Student: The target is the HTH-type transcriptional regulator IscR from Citrobacter: MNISDKHSVAMDLLASISEGRISLGTVAEQKGVSLSSLEHLAAALRRGGMVRSTRGPGGGYELTRPLSEIKLVELLKTVGMNEQGHKSVLFKAILHNLGGVTVAQALTTANS

The starting binder is a nanobody: QLQLQESGPGLVKPSETLSLTCTVSGGSVSNPYFYYGWIRQPPGKGLEWIGHIYASGTTKYNPSLENRVTISVDTSKNQFSLKLSSVTAADTAVYYCARGSGLSSPRDGFDVRGQGTLVTVSS

Modelled complex:
Amino acid sequence: MNISDKHSVAMDLLASISEGRISLGTVAEQKGVSLSSLEHLAAALRRGGMVRSTRGPGGGYELTRPLSEIKLVELLKTVGMNEQGHKSVLFKAILHNLGGVTVAQALTTANS
Amino acid sequence: QLQLQESGPGLVKPSETLSLTCTVSGGSVSNPYFYYGWIRQPPGKGLEWIGHIYASGTTKYNPSLENRVTISVDTSKNQFSLKLSSVTAADTAVYYCARGSGLSSPRDGFDVRGQGTLVTVSS
């Protein structure tokens, strides 16, 4: 998975769980991505405080905050860029120009 | 569990308007994180994107169909619809309603699809 794929899948995962708790298996089926890839992304998002998991029957992932309270900068820092140190100048420039854009605003813009 | 269900007439006469409704359950047509739309599959052919509508009311249509297609939303019934005017036999297909997100595939990036309904255009 390259850097743009990771961020796109992470955004889609957050949108999918925004309407309620959902298993990663269901999301993997809906998006046509491997479960192991989603488990890796979900673990990163959980460590970044954006999602939480519930074990057992009816379990799955859900948001810890509304998408309107999650900054896009938080997502970009959490998910992908730790693995691309030599591109830190470009990444810093992107982050600098995003300002306070939220995941909700990004999803709404993409869907307009 | 999100589910999408197509409804509408299975037979439409040439030159008339094909009209279908999709009922959404387990989700909301008003959710700004998703878009809702229609695809079709003519007999023996691949899937063709018809168009979709965003929560903002903005629509995007396949350029080959845009002069004949209207997609709209009824938030009170949690439904969205397709109207395709001036139909011909070439419009005979299985029609599917669908949901996608803005970061799915930009052409036909739908992540949930209905069962489909056959619409036949015949005199």
């Amino acid at each position: 998975m390259n850097i743009s794929d990771k961020h796109s899948v992470a955004m889609d995962l957050l949108a999918s769980i925004s309407e309620g708790r959902i298993s990663l298996g269901t999301v993997a089926e809906q998006k046509g991505v491997s479960l192991s890839s989603l488990e890796h992304l979900a673990a990163a998002l959980r460590r970044g405080g954006m999602v939480r998991s519930t074990r057992g029957p009816g379990g799955g992932y859900e948001l810890t905050r509304p998408l309107s309270e999650i900054k896009l900068v938080e997502l970009l820092k959490t998910v992908g860029m730790n693995e691309q140190g030599h591109k830190s100048v470009l990444f810093k420039a992107i982050l600098h120009n995003l300002g306070g854009v939220t995941v909700a605003q990004a999803l709404t813009t993409a869907n307009s | 569990q999100l589910q999408l269900q197509e409804s509408g007439p299975g037979l439409v006469k040439p030159s008339e308007t094909l009209s279908l409704t999709c009922t959404v359950s387990g989700g909301s047509v008003s959710n700004p994180y998703f878009y809702y739309g229609w695809i079709r599959q003519p007999p023996g052919k691949g899937l063709e994107w018809i168009g979709h509508i965003y929560a903002s009311g903005t629509t995007k249509y396949n350029p080959s169909l845009e002069n004949r297609v209207t997609i709209s939303v009824d938030t009170s019934k949690n439904q969205f619809s397709l109207k395709l005017s001036s139909v011909t036999a070439a419009d005979t297909a299985v029609y599917y309603c669908a949901r996608g997100s803005g970061l799915s595939s930009p052409r036909d990036g739908f992540d949930v699809r209905g069962q489909g309904t056959l619409v036949t255009v015949s005199s």

How does it sit?

Tutor: The structures and binding changes here all come from computational prediction, not measurement. Numbering runs sequentially along each chain. In CDR1, Tyr33 rests against target Ser18, Leu67, Ala104 and Leu107, while Ser28, Asn31 and Phe34 meet target Glu19. CDR2 touches the target's C-terminus. In CDR3, Ser101 hydrogen-bonds to target Asp12 and Lys31, Leu103 contacts target Met11, and Asp111 forms a salt bridge with target Lys31.

Student: In the first round, what does Tyr36→Trp in CDR1 do to binding?

Tutor: The predicted effect is negative, so Tyr36 stays. It has no steady target contact, and the variant cannot be placed reliably, so contacts don't explain the loss.

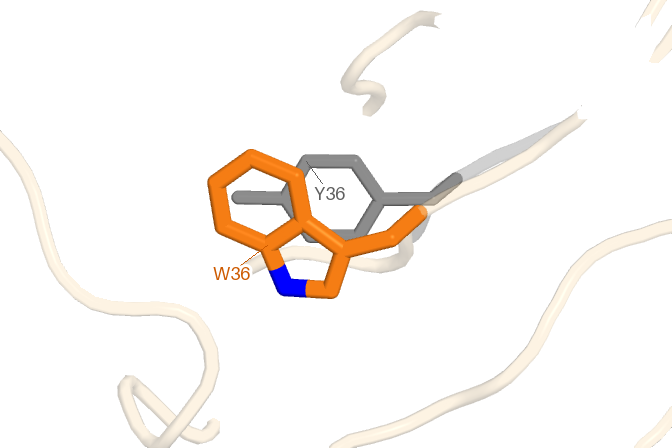
Tyr36→Trp, with the old side chain gray and the new orange; target residues, blue in other close-ups, are too distant to appear. Throughout, dashed lines are the polar contacts of just the one model drawn; the text follows the consensus of the predictions, so the two can differ.

Student: Does Gly102→Asp in CDR3 weaken or strengthen the association?

Tutor: It weakens it greatly in the model. Glycine only grazes target Ala110 and Asn111, and aspartate leaves no dependable pose. There may be little room for a side chain.

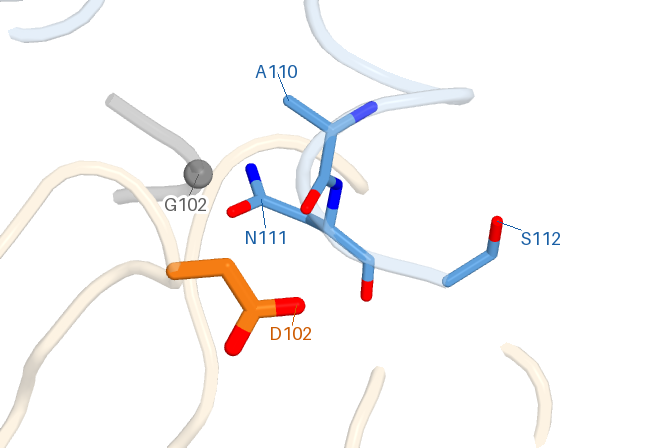
Gly102→Asp beside target Ala110, Asn111 and Ser112.

Student: Next door, Ser101→Asp: keep or toss?

Tutor: Toss; predicted binding is far worse, with no clear placement. Serine hydrogen-bonds to target Asp12 and Lys31. A carboxylate could suit the lysine, but repulsion from Asp12 may outweigh that.

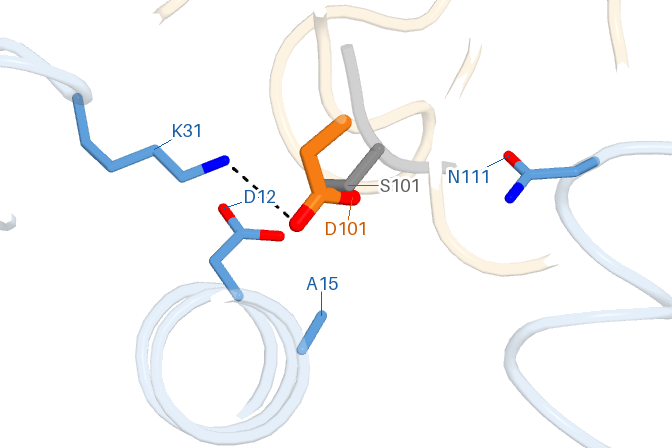
Ser101→Asp with target Asp12, Ala15, Lys31 and Asn111.

Student: What is the combined effect of Phe34→Met, Leu103→Val and Ser104→Arg?

Tutor: Positive, by prediction, and this becomes the working design. Met34 keeps phenylalanine's contact with target Glu19 but loses Ala15. Val103 retains target Met11, adds Ser8 and Ala110, and makes a backbone hydrogen bond to Asp12. Arg104 lies against that aspartate, which serine only brushed, plausibly a good charge match. Elsewhere, binder Asn31 gains a hydrogen bond to target Ser18, while Ser101 loses its bond to target Asp12. No single substitution can take the credit.

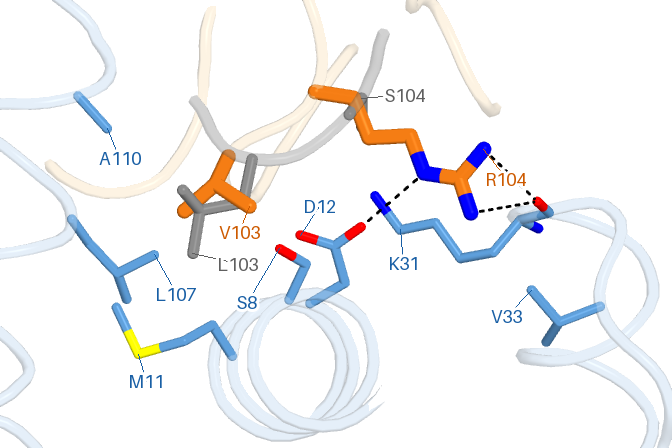
Leu103→Val and Ser104→Arg with target Ser8, Met11, Asp12 and Ala110.

Student: Does Gly102→Pro loosen or tighten the association?

Tutor: It is predicted to loosen it sharply, leaving no trustworthy pose. Glycine now lightly touches target Asp12, Ala15, Lys31, Leu107 and Asn111. Like aspartate, proline may crowd this spot or restrict a bend the loop needs.

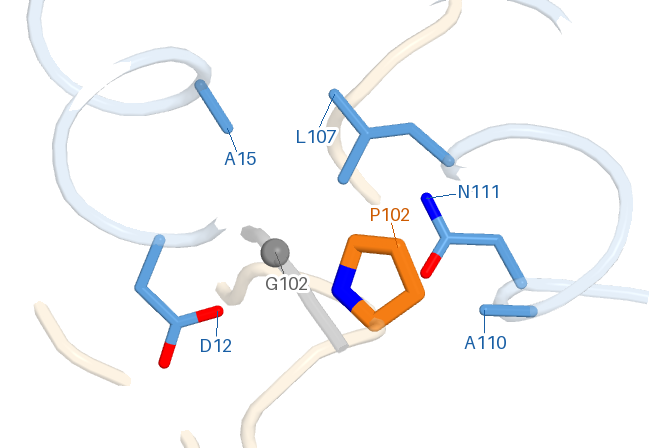
Gly102→Pro overlaid on the earlier pose, near target Asp12, Ala15, Leu107 and Asn111.

Student: Met34→Phe, Val103→Leu and Arg104→Phe together: keep or toss?

Tutor: Either; predicted binding is about the same, so the working design stands. Phe34 trades target Glu19 for Ala15. Leu103 gains target Leu107 but loses Ser8 and the Asp12 bond. Phe104 spreads over target Ser8, Val9, Lys31 and Val33, with backbone bonds to Asp12 and Lys31. Gains and losses may cancel.

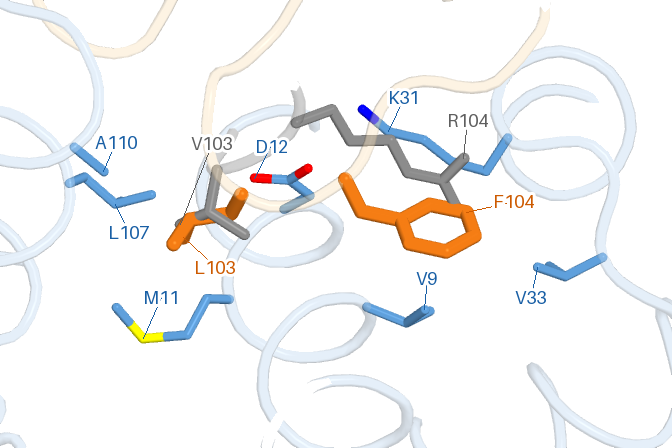
Arg104→Phe and Val103→Leu with target Val9, Met11, Asp12, Lys31 and Leu107.

Student: How does Gly27→Glu in CDR1 affect binding?

Tutor: Very negatively, the model says. Glycine skims target Glu19, so glutamate might bring like charges together, though there is no reliable pose to confirm it.

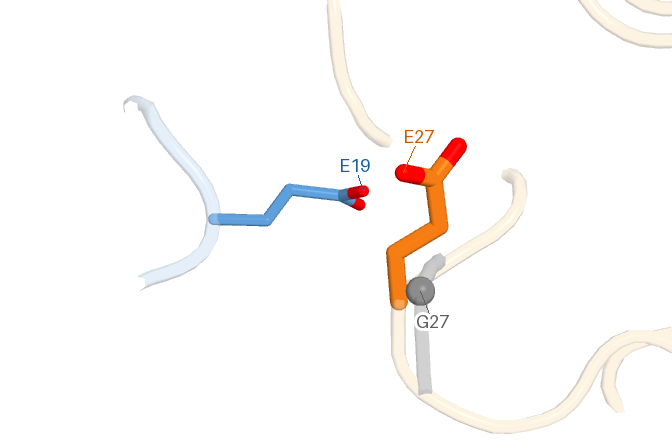
Gly27→Glu overlaid on the earlier pose, beside target Glu19.

Student: Does Tyr33→Arg weaken or strengthen the association?

Tutor: It weakens the predicted association severely, and placement becomes uncertain. Tyrosine covers a largely nonpolar patch including target Leu67, Ala104 and Leu107, where burying a charge is probably costly.

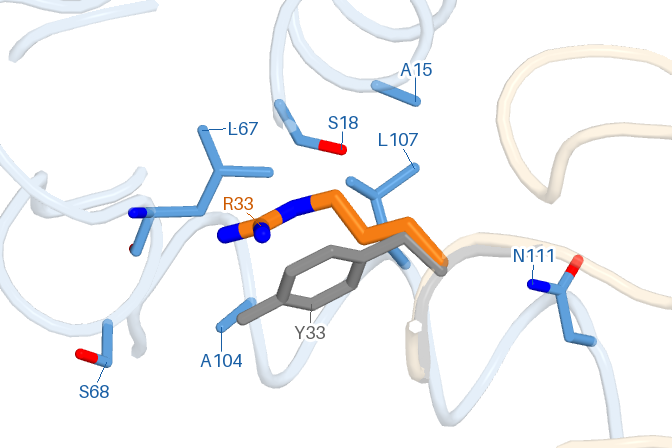
Tyr33→Arg overlaid on the earlier pose, with target Ser18, Leu67, Ala104 and Leu107.

Student: Keep or toss Val103→His?

Tutor: Toss; computed binding falls steeply, with no settled pose. Valine fits among target Ser8, Met11 and Ala110. Leucine is also accommodated here, so histidine's polarity or ring shape may matter more than size.

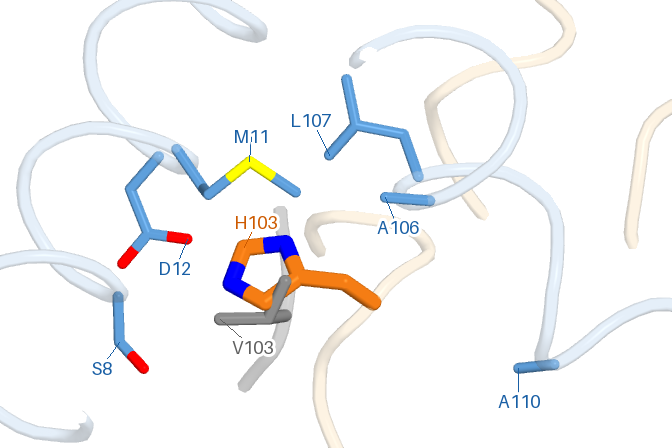
Val103→His with target Ser8, Met11, Asp12 and Ala110.

Student: What is the effect of Tyr35→Asp in CDR1?

Tutor: Strongly negative in the prediction, without a credible pose. Tyrosine's faint contact with target Asn111 doesn't explain that; perhaps the ring supports the binder's own loops.

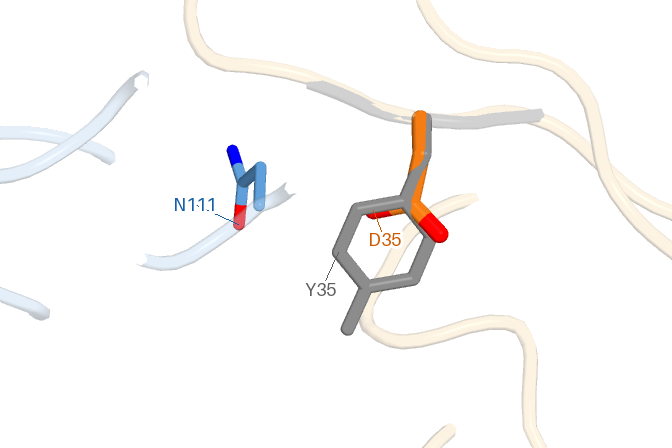
Tyr35→Asp overlaid on the earlier pose, near target Asn111.

Student: Is the association weaker or stronger with Arg104→Tyr?

Tutor: Weaker, as modelled, so arginine stays. Both side chains lie against target Asp12. Tyrosine presumably gives up charge attraction without gaining the broader contacts that phenylalanine makes in its three-substitution variant.

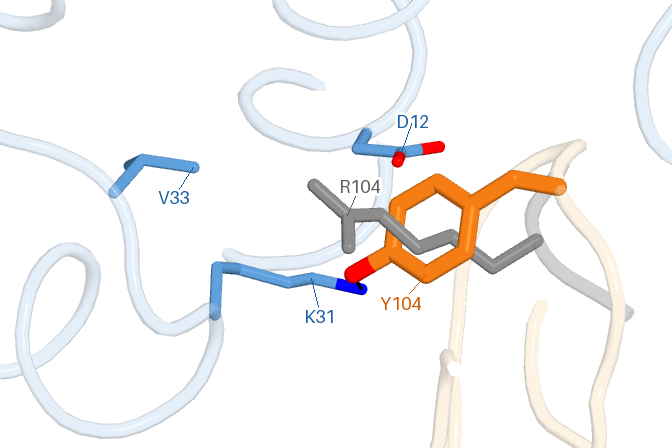
Arg104→Tyr with target Asp12, Lys31 and Val33.

Student: Tyr33→Ile: keep or toss?

Tutor: Keep; predicted binding improves, and Ile33 joins the working design. It retains target Ala104, Leu107 and the backbone bond to Asn111, adds Ala15, and gives up Ser18, Leu67 and Thr108. Binder Asn31 also loses its bond to target Ser18. A compact hydrocarbon may fit this nonpolar patch better than tyrosine or charged arginine.

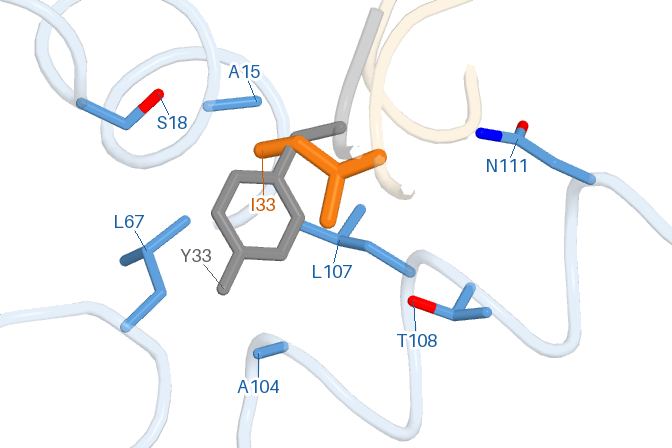
Tyr33→Ile with target Ala15, Leu67, Ala104, Leu107 and Asn111.

Student: What does the binder's Asp111→Gly do to binding?

Tutor: The expected effect is strongly negative. Packing against target Gln30 and Lys31 and the Lys31 salt bridge give way to a backbone-to-backbone bond with Gln30. CDR1 also loses contacts with target Ala15, Glu19 and Asn111, suggesting that the aspartate steadies the wider interface.

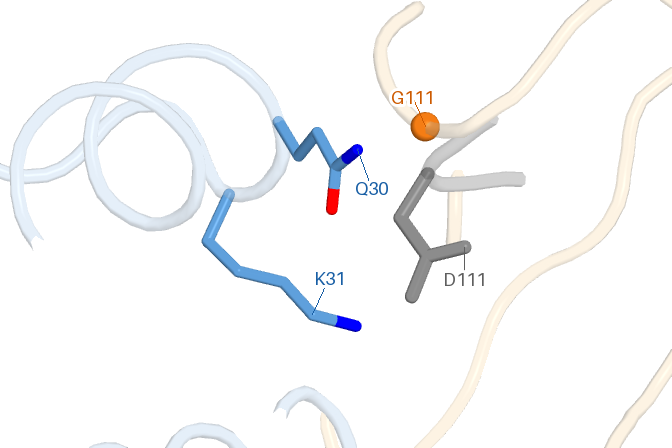
Asp111→Gly beside target Gln30 and Lys31.

Student: Does Ser101→Tyr weaken or strengthen the association?

Tutor: It strengthens it in the model, and is carried forward. Serine's side-chain bond to target Lys31 goes, but the backbone bond remains. Tyrosine lies against target Ala15, Ser16 and Lys31 and hydrogen-bonds to Gln30. It seems to fill space between the helices without aspartate's negative charge.

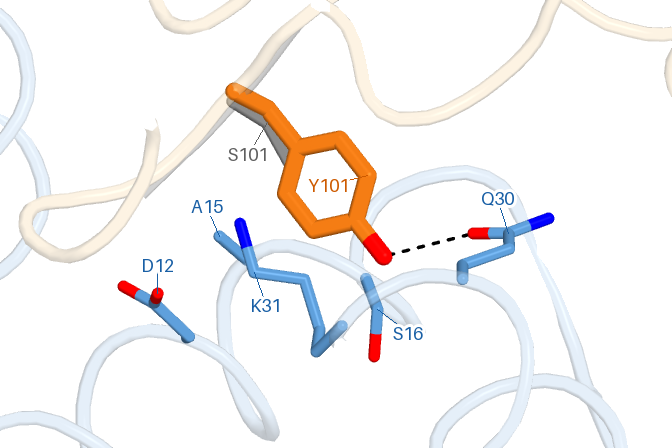
Ser101→Tyr with target Ala15, Ser16, Gln30 and Lys31.

Student: Gly26→Tyr, Pro32→Leu and Gly102→Arg in one round: keep or toss?

Tutor: Toss; predicted binding is much worse, and no convincing pose emerges. In the working design, Gly26 grazes target Glu19, Pro32's backbone bonds to target Asn111, and Gly102 sits near target Asp12 and Leu107. Earlier rounds make Gly102→Arg a suspect, but its effect isn't isolated.

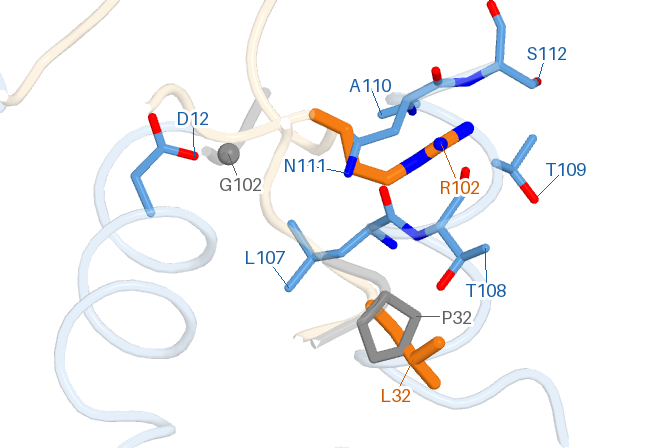
Gly102→Arg and Pro32→Leu overlaid on the earlier pose, with target Asp12, Leu107, Thr108 and Asn111.

Student: How does Met34→Val affect binding?

Tutor: Very negatively, by prediction, with placement unresolved. Methionine leans on target Glu19, and phenylalanine is also accommodated here. Valine, shorter and branched near the backbone, may lack their reach or distort CDR1.

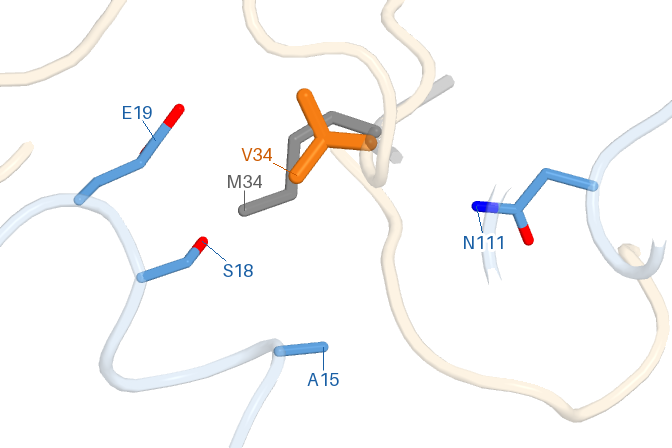
Met34→Val with target Ala15, Ser18, Glu19 and Asn111.

Student: Which design is best overall?

Tutor: The one carrying Tyr33→Ile, Phe34→Met, Ser101→Tyr, Leu103→Val and Ser104→Arg: QLQLQESGPGLVKPSETLSLTCTVSGGSVSNPIMYYGWIRQPPGKGLEWIGHIYASGTTKYNPSLENRVTISVDTSKNQFSLKLSSVTAADTAVYYCARGYGVRSPRDGFDVRGQGTLVTVSS

Its predicted binding is far better than the starting design's, with moderate confidence in the interface. In this complex, binder Arg104 forms a salt bridge with target Asp5, and binder Arg99 another with target Glu19.

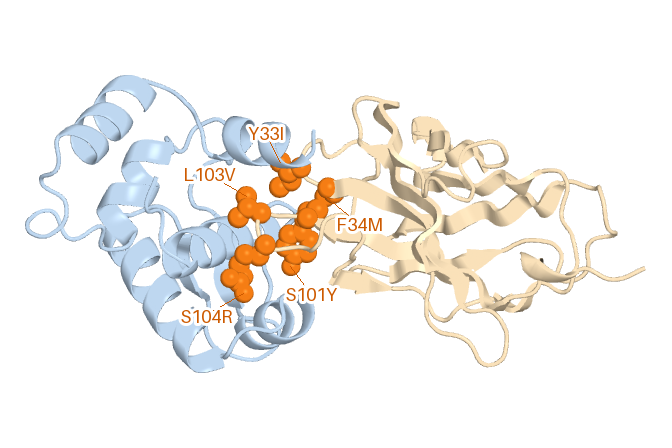
The final complex, with the target pale blue, the binder pale orange and side chains changed from the start as orange spheres.

Student: So what does this target want from a binder?

Tutor: In CDR1, the predictions favor compact, nonpolar Ile33 against target Ala15 and Leu107, and a side chain with reach, such as Met34, beside target Glu19. In CDR3, they favor aromatic Tyr101 and acidic Asp111 around target Gln30 and Lys31, aliphatic Val103 on target Met11, and positive Arg104 near target Asp5 and Asp12. The binder combination of Phe34, Leu103 and Phe104 does about as well where it is tried.

They also favor keeping the binder's Gly27, Gly102, Tyr35 and Tyr36, despite their scant target contact. They disfavor acids at binder positions 27 and 101, arginine at 33, valine at 34, histidine at 103, tyrosine at 104, and losing the salt bridge to target Lys31.